Mutating a minibinder against the flagellar protein FlgA

The starting design is a 71-residue minibinder that rests two helices against strands and loops of its target, the flagella basal body P-ring formation protein FlgA from Roseobacteraceae.

Target sequence: MFHNILIAVFMATPVWADGVVPTRTIRAAAIIQETDVILRADMKNSGYARLIDVVGQETRVVLYPGKPIGIDDIGPPAIVHRNQLVRISFSATGLQIVTEGRALERGAIGDLVRIMNLSSRATVFGQVQPDGSVKVSQ

Starting design: DAMSIVVNRKELRNFMIFLKVVGGGIEVKVERVEDDEDGEPRFKVTVRTENPEIRRRIRRFMRAIEEHQQQ

In silico complex, binder last:
Amino acid sequence: MFHNILIAVFMATPVWADGVVPTRTIRAAAIIQETDVILRADMKNSGYARLIDVVGQETRVVLYPGKPIGIDDIGPPAIVHRNQLVRISFSATGLQIVTEGRALERGAIGDLVRIMNLSSRATVFGQVQPDGSVKVSQ
Amino acid sequence: DAMSIVVNRKELRNFMIFLKVVGGGIEVKVERVEDDEDGEPRFKVTVRTENPEIRRRIRRFMRAIEEHQQQ
């Protein structure tokens, strides 16, 4: 009888935890450095709680000092930049096609970005690869 | 001048992407034809281009699709 009640109480998530906060205003699209953030204990936080998970990430919005950094406020840094020349590839039916394109959007590894094929001028969509190339998917 | 191939839905998707990658100035027409024996939809894709290099690459890609269909 009481086993179910104890399990439910055990699953409650605490509201107060360590939080990573900026020490100064950090503009959007900036790489977070060690000197930009500190760990603060005992605060209301549903975002990042460890410095190692924040340093080196890129801001998606402006961050303000003293406010905990939320999960959606930062993300992986872009390795493909707008107007960058990138190798694009498409593979199907045992054939691979490699050509060059110009990135129309910035993107981190795994992001879907628009690329203008330099040869055809067509826009294709592809996923950013770890080596900085783009694998076309649509 | 015109080239055509009959493909299924997955092959159609891949062929349309290939056409975007291979070059510009390609006219494309897609027509649904009679489904296969398993009820999977099939499409006749007709392409036309005046660029002989692009035409050769399209023909090679079509042959690769056809060879894969035989497996």

On the binder's first helix, Asn14, Ile17 and Phe18 gather around the target's Phe90, while Val21 lies against the target's Ile97 and Val136. Binder residues Arg13, Lys20 and Val21 form hydrogen bonds with target residues Ser137, Ser120 and Asn117, respectively. From the binder's second helix, Phe61 and Ala64 meet the target's Leu95.

All structures and binding changes here come from a computer model's assessment of each interface, not from measurement. Each mutant is made from the working design, the best one so far, and is compared with it.

1. What happens when F18A and Q70A shorten two binder side chains? Phe18 lies against the target's Phe90 and Ile97, while Gln70, at the end of the second helix, has no lasting target contact. Affinity is expected to stay about the same, and neither mutation is kept. Ala18 still reaches target Phe90, binder Phe61 picks up target Ile97, and binder Lys20 gains a backbone hydrogen bond to target Asn117. These adjustments may make up for the missing ring.

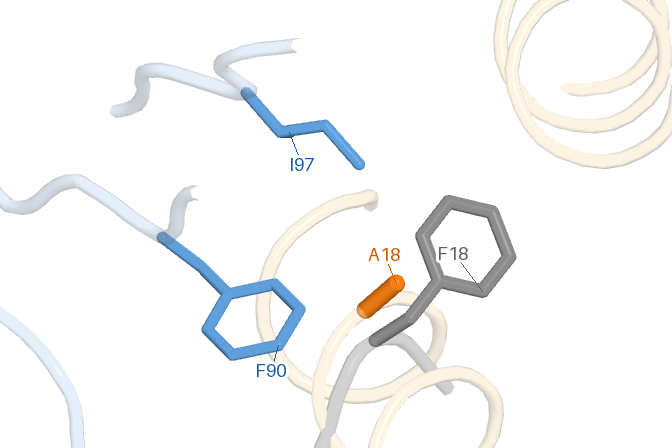
F18A is shown beside target Phe90 and Ile97, with the old side chain in gray, the new one in orange and target residues in blue. Dashes in these pictures mark polar contacts in a single prediction; a bond that most other predictions lack is treated as absent in the text.

2. How does the second helix respond to R60L and A64H? Arg60 only grazes the target's Leu95, and Ala64 sits against it. The pair is expected to reduce affinity and is dropped. The model cannot place this mutant reliably, so there are no new contacts to read. Histidine may be too bulky or polar beside the target leucine, but the loss of arginine could also matter.

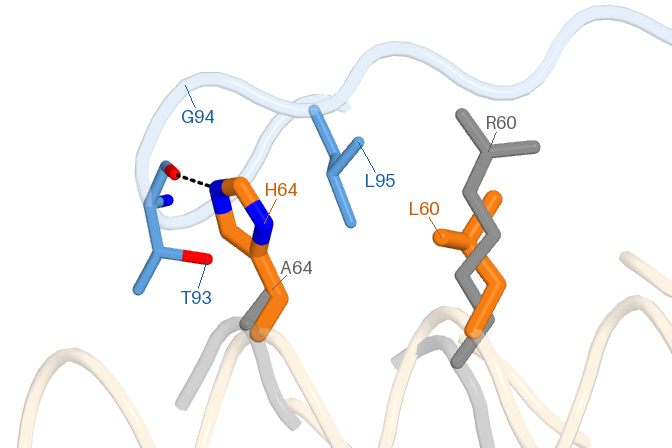
R60L and A64H appear with target Thr93, Gly94 and Leu95.

3. What does one more carbon do in V21L? Val21 touches the target's Ile97 and Val136 and makes a backbone hydrogen bond to its Asn117. This mutation is expected to enhance affinity, and the mutant becomes the working design. Leu21 contacts target Ile88, Phe90, Asn117 and Val124. Its longer reach probably fills this largely hydrophobic patch better, outweighing two losses: binder Arg13's hydrogen bond to target Ser137, and binder Phe18's contact with target Phe90.

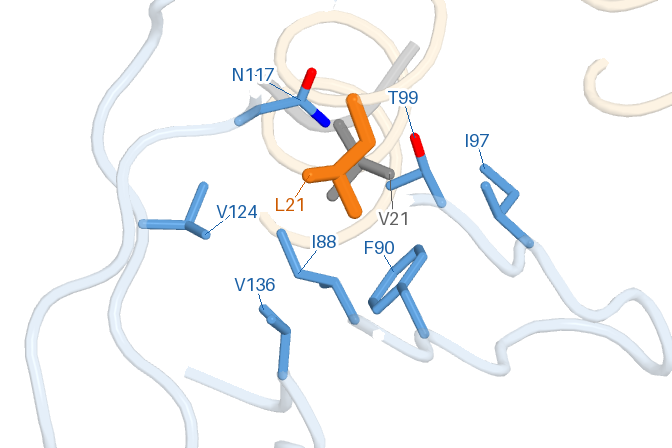
V21L is shown among target Ile88, Phe90, Ile97, Asn117, Val124 and Val136.

4. What if L21A leaves a methyl group at that position? The leucine it replaces nestles among the target's Ile88, Phe90, Asn117 and Val124. Affinity is expected to be sharply reduced, so Leu21 stays. No dependable binding arrangement emerges for the mutant. Alanine suits a helix well, so the likelier problem is that it is too short to fill the patch.

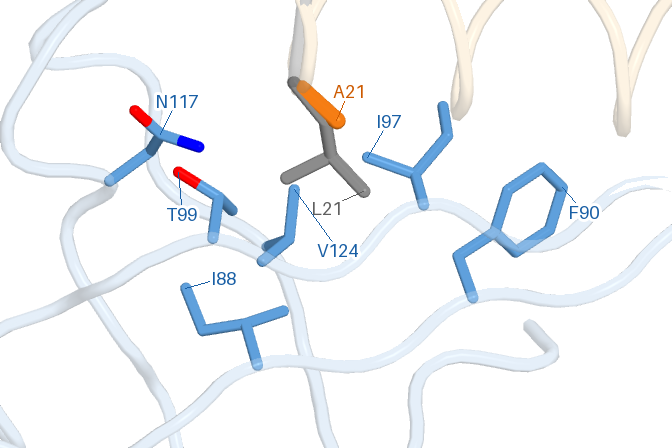
L21A is laid onto the earlier design's pose, near target Ile88, Phe90, Asn117 and Val124.

5. What comes of combining F18A and V22W, a turn apart on the first helix? Phe18 now touches the target's Ile97, and Val22 has no consistent partner on the target. Together they are expected to enhance affinity greatly, and both join V21L in the working design. Trp22 lies against target Leu95 and Ile97, which Ala18 merely brushes. Binder Leu21 trades target Ile88 for Ile97, while binder Phe61 and Ala64 lose their packing against target Phe90 and Leu95, respectively. The broad tryptophan ring plausibly covers hydrophobic surface, with alanine perhaps making room, but V22W is not tested alone and the gain belongs to the pair.

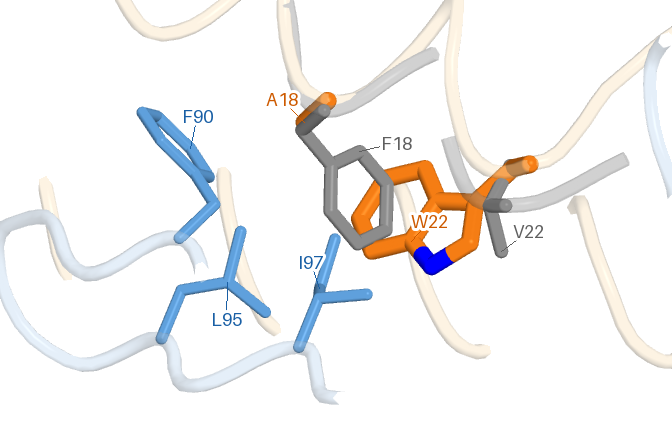
F18A and V22W are shown with target Phe90, Leu95 and Ile97.

6. How does an aromatic ring fare in L21Y? In the working design, Leu21 contacts the target's Phe90, Ile97, Asn117 and Val124, with a backbone hydrogen bond to that asparagine. Tyrosine is expected to reduce affinity severely and is not adopted. The mutant's position on the target is uncertain. A rigid ring with a polar tip is probably hard to fit into the space leucine occupies.

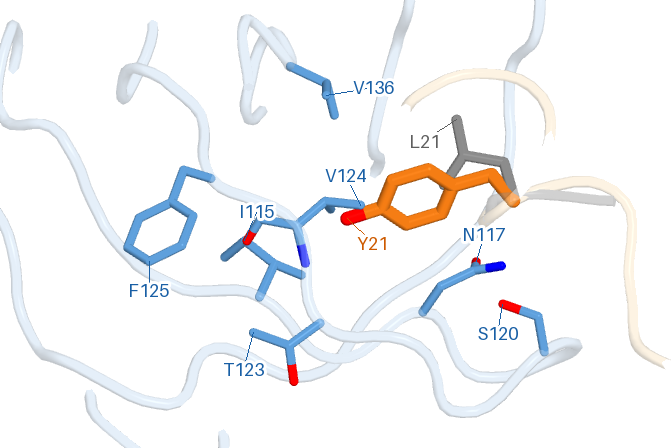
L21Y is overlaid on the earlier design's pose, with target Ile115, Asn117, Val124 and Val136.

7. Does the hydroxyl added by F61Y make a difference? Phe61, on the second helix, rests against the target's Ala92 and Leu95. Predicted affinity is essentially unchanged, and the working design keeps phenylalanine. Tyr61 meets the same target residues, which suggests that the ring does the packing and the hydroxyl is simply accommodated.

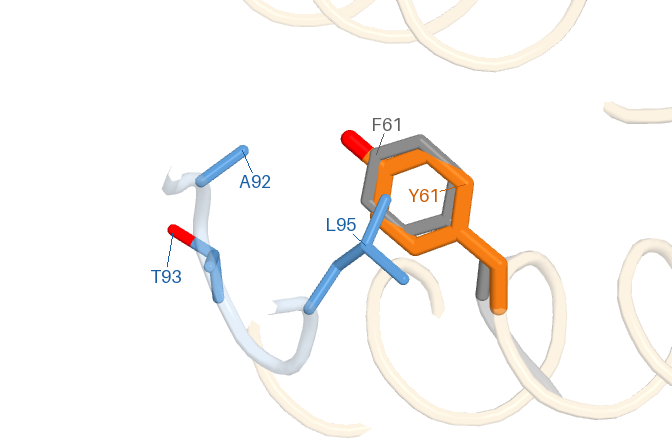
F61Y appears beside target Ala92, Thr93 and Leu95.

8. What follows from W22I together with K29D? Trp22 covers the target's Leu95 and Ile97, whereas Lys29, on the binder's second strand, makes no regular target contact. The mutant is expected to reduce affinity greatly and is set aside. Ile22 only skims target Ser119 and Ser120, and Asp29 finds no partner on the target. Binder Phe61 moves from target Ala92 to Ile97, and binder Ile65 meets target Leu95. Losing the tryptophan's coverage is the likeliest cause, although the charge reversal may contribute.

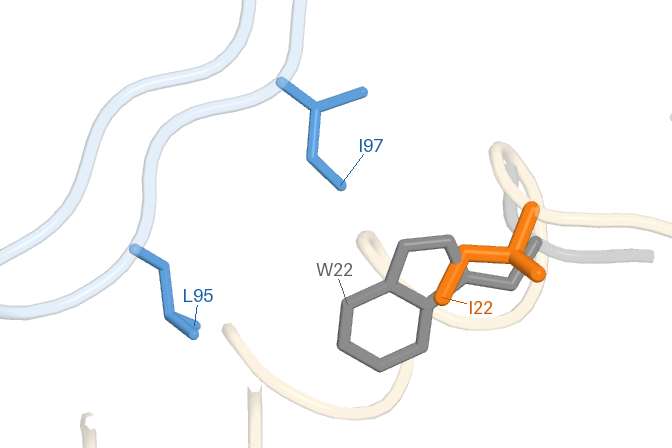
W22I is shown with target Leu95 and Ile97.

9. What is the effect of exchanging a ring for a branched chain in F61L? Phe61 spans the target's Ala92 and Leu95. The exchange is expected to reduce affinity, so it is not carried forward. Leu61 retains target Leu95 but loses Ala92. Hydrophobicity alone seems insufficient here, since the longer phenylalanine and tyrosine both bridge the two residues.

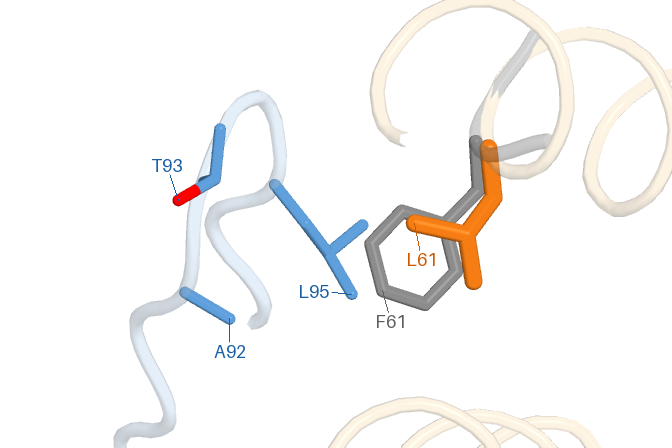
F61L is drawn next to target Ala92, Thr93 and Leu95.

10. What does H68V change near the end of the second helix? His68 leans on Thr93 in a target loop. Little change in affinity is expected, and histidine remains. Val68 touches the same threonine, so this contact does not appear to depend on histidine's ring or its polar nitrogens.

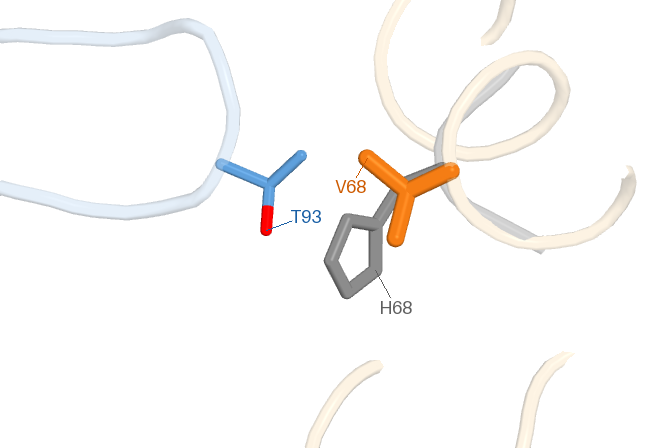
H68V is shown beside target Thr93.

11. How does the first helix take two aromatic residues, I17F and K20W? Ile17 contacts the target's Phe90, Val136 and Gln138. Lys20 lies along the target's Ala122 and Val124 and makes a backbone hydrogen bond to its Ser120. A large reduction in affinity is expected, and both mutations are discarded. The model settles on no trustworthy placement. The rings may crowd a closely fitted surface, though their separate effects are unknown.

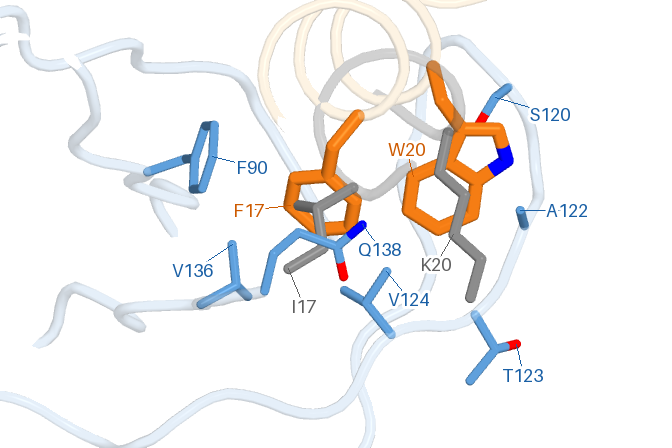
I17F and K20W appear among target Phe90, Ser120, Ala122, Val124, Val136 and Gln138.

12. What happens when F61L is paired with H68N? Phe61 touches the target's Ala92 and Leu95, and His68 its Thr93. This mutant is expected to reduce affinity, leaving the working design as it is. Asn68 holds on to target Thr93, while Leu61 again keeps only target Leu95. Because F61L alone gives a similar result, it probably accounts for the decline.

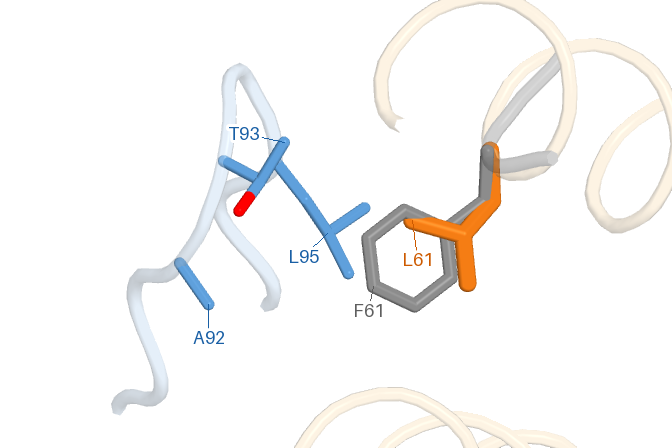
F61L is shown in this double mutant with target Ala92, Thr93 and Leu95.

13. What do L21I and F61T, both branched close to the backbone, do to the fit? Leu21 meets the target's Phe90, Ile97, Asn117 and Val124, and Phe61 its Ala92 and Leu95. They are expected to reduce affinity steeply, and neither is retained. The binder shifts: Ile21 contacts target Phe90, Ile97 and Val136 but loses Val124, and Thr61 reaches only target Leu95. Binder Lys20 lets go of target Ser120 and Ala122, while binder Trp22 gains a backbone hydrogen bond to that serine but leaves target Leu95. Either mutation could unsettle the packing, and such branching also tends to suit helices less well.

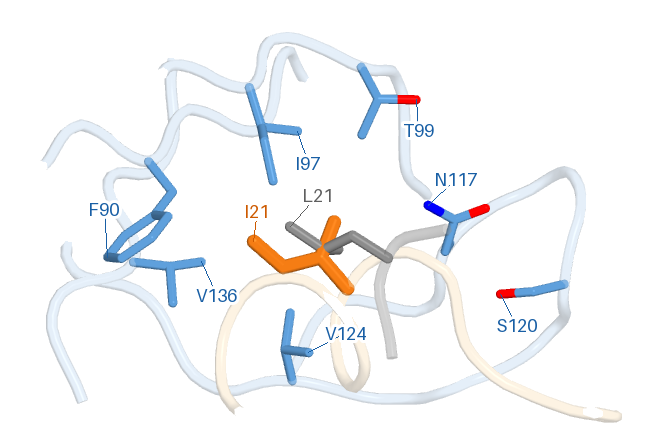
L21I is shown among target Phe90, Ile97, Asn117, Val124 and Val136.

14. Does the negative charge introduced by N51D matter? Asn51 sits in a binder loop without any persistent target contact. Affinity is expected to hold roughly level, and the mutation is not taken up. Asp51 does not engage the target either, so the charge is probably too distant to have much influence.

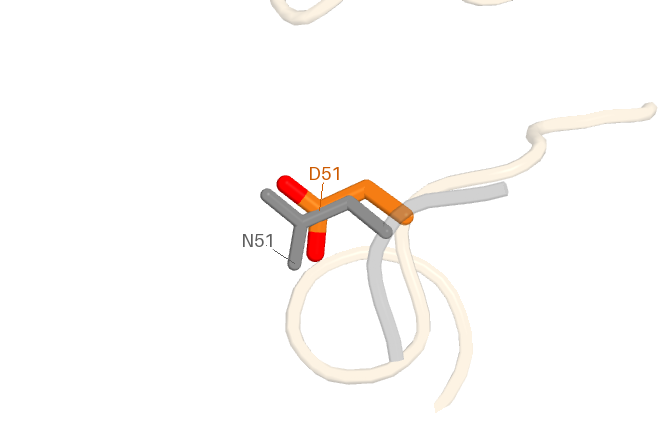
N51D is shown with no target residue close enough to be drawn.

15. What results from one mutation on each helix, N14F and A64S? Asn14 rests against the target's Phe90 and Ala92, while Ala64 lightly brushes its Thr93 and Gly94. The combination is expected to reduce affinity and is left behind. Phe14 keeps the same target partners, and Ser64 adds a hydrogen bond to the backbone of target Thr93. These contacts do not explain the decline, and neither mutation can be singled out.

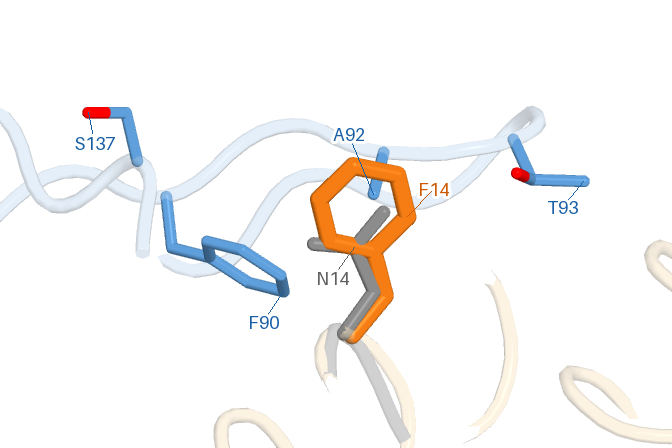
N14F appears with target Phe90, Ala92, Thr93 and Ser137.

16. How does histidine compare with leucine in L21H? Leu21 sits among the target's Phe90, Ile97, Asn117 and Val124. The mutation is expected to reduce affinity greatly, so leucine is kept. No reliable bound arrangement is found. Histidine's flat, polar ring is probably a poor match for this mostly nonpolar patch, where burial could leave its nitrogens short of hydrogen-bond partners.

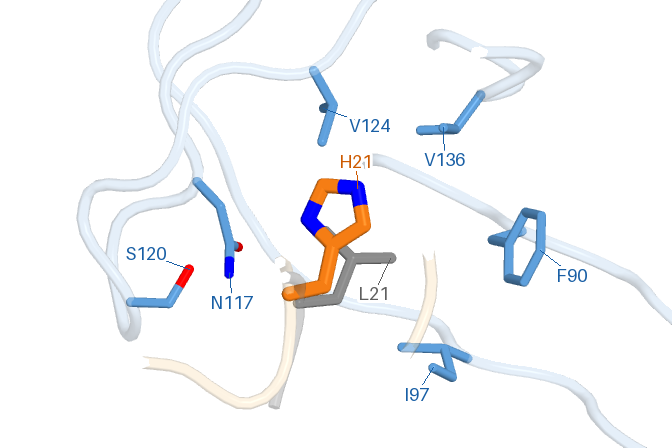
L21H is placed on the earlier design's pose, near target Phe90, Ile97, Asn117 and Val124.

The best design overall is mutant 5, which carries F18A, V21L and V22W. Its predicted affinity is far above that of the starting design, and its interface is modelled with confidence.

Final design: DAMSIVVNRKELRNFMIALKLWGGGIEVKVERVEDDEDGEPRFKVTVRTENPEIRRRIRRFMRAIEEHQQQ

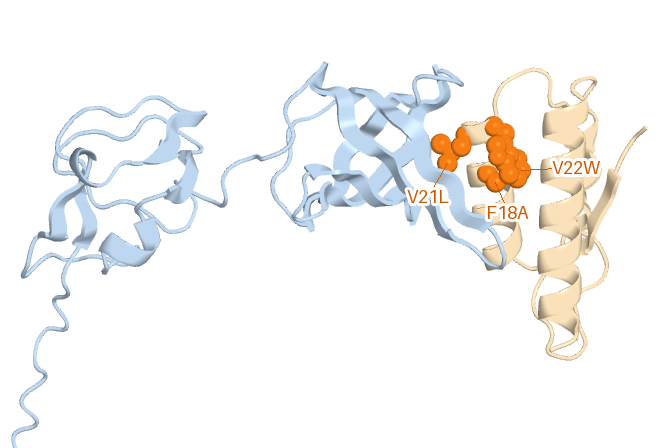
The whole final complex shows the target in pale blue and the binder in pale orange, with side chains that differ from the start as orange spheres.

The predictions favor a binder that covers the target's hydrophobic strand residues Phe90, Leu95, Ile97 and Val124 with side chains of matching shape. At binder position 21 they prefer leucine: valine does less well, and alanine, tyrosine and histidine do far worse. Beside it, they favor Trp22, paired with a small Ala18, to cover target Leu95 and Ile97. At binder position 61 they favor an aromatic ring, phenylalanine or tyrosine, that spans target Ala92 and Leu95.

Binder Asn14, Ile17 and Lys20 complete the first helix's contact face, and backbone hydrogen bonds link binder Lys20 and Leu21 to target Ser120 and Asn117. Binder position 68 accepts valine, and loop position 51 accepts aspartate, with little predicted effect. The predictions discourage shrinking binder position 61. They also caution against a smaller residue at 22 or new rings at 14, 17, 20 and 64, though that evidence comes only from paired mutations.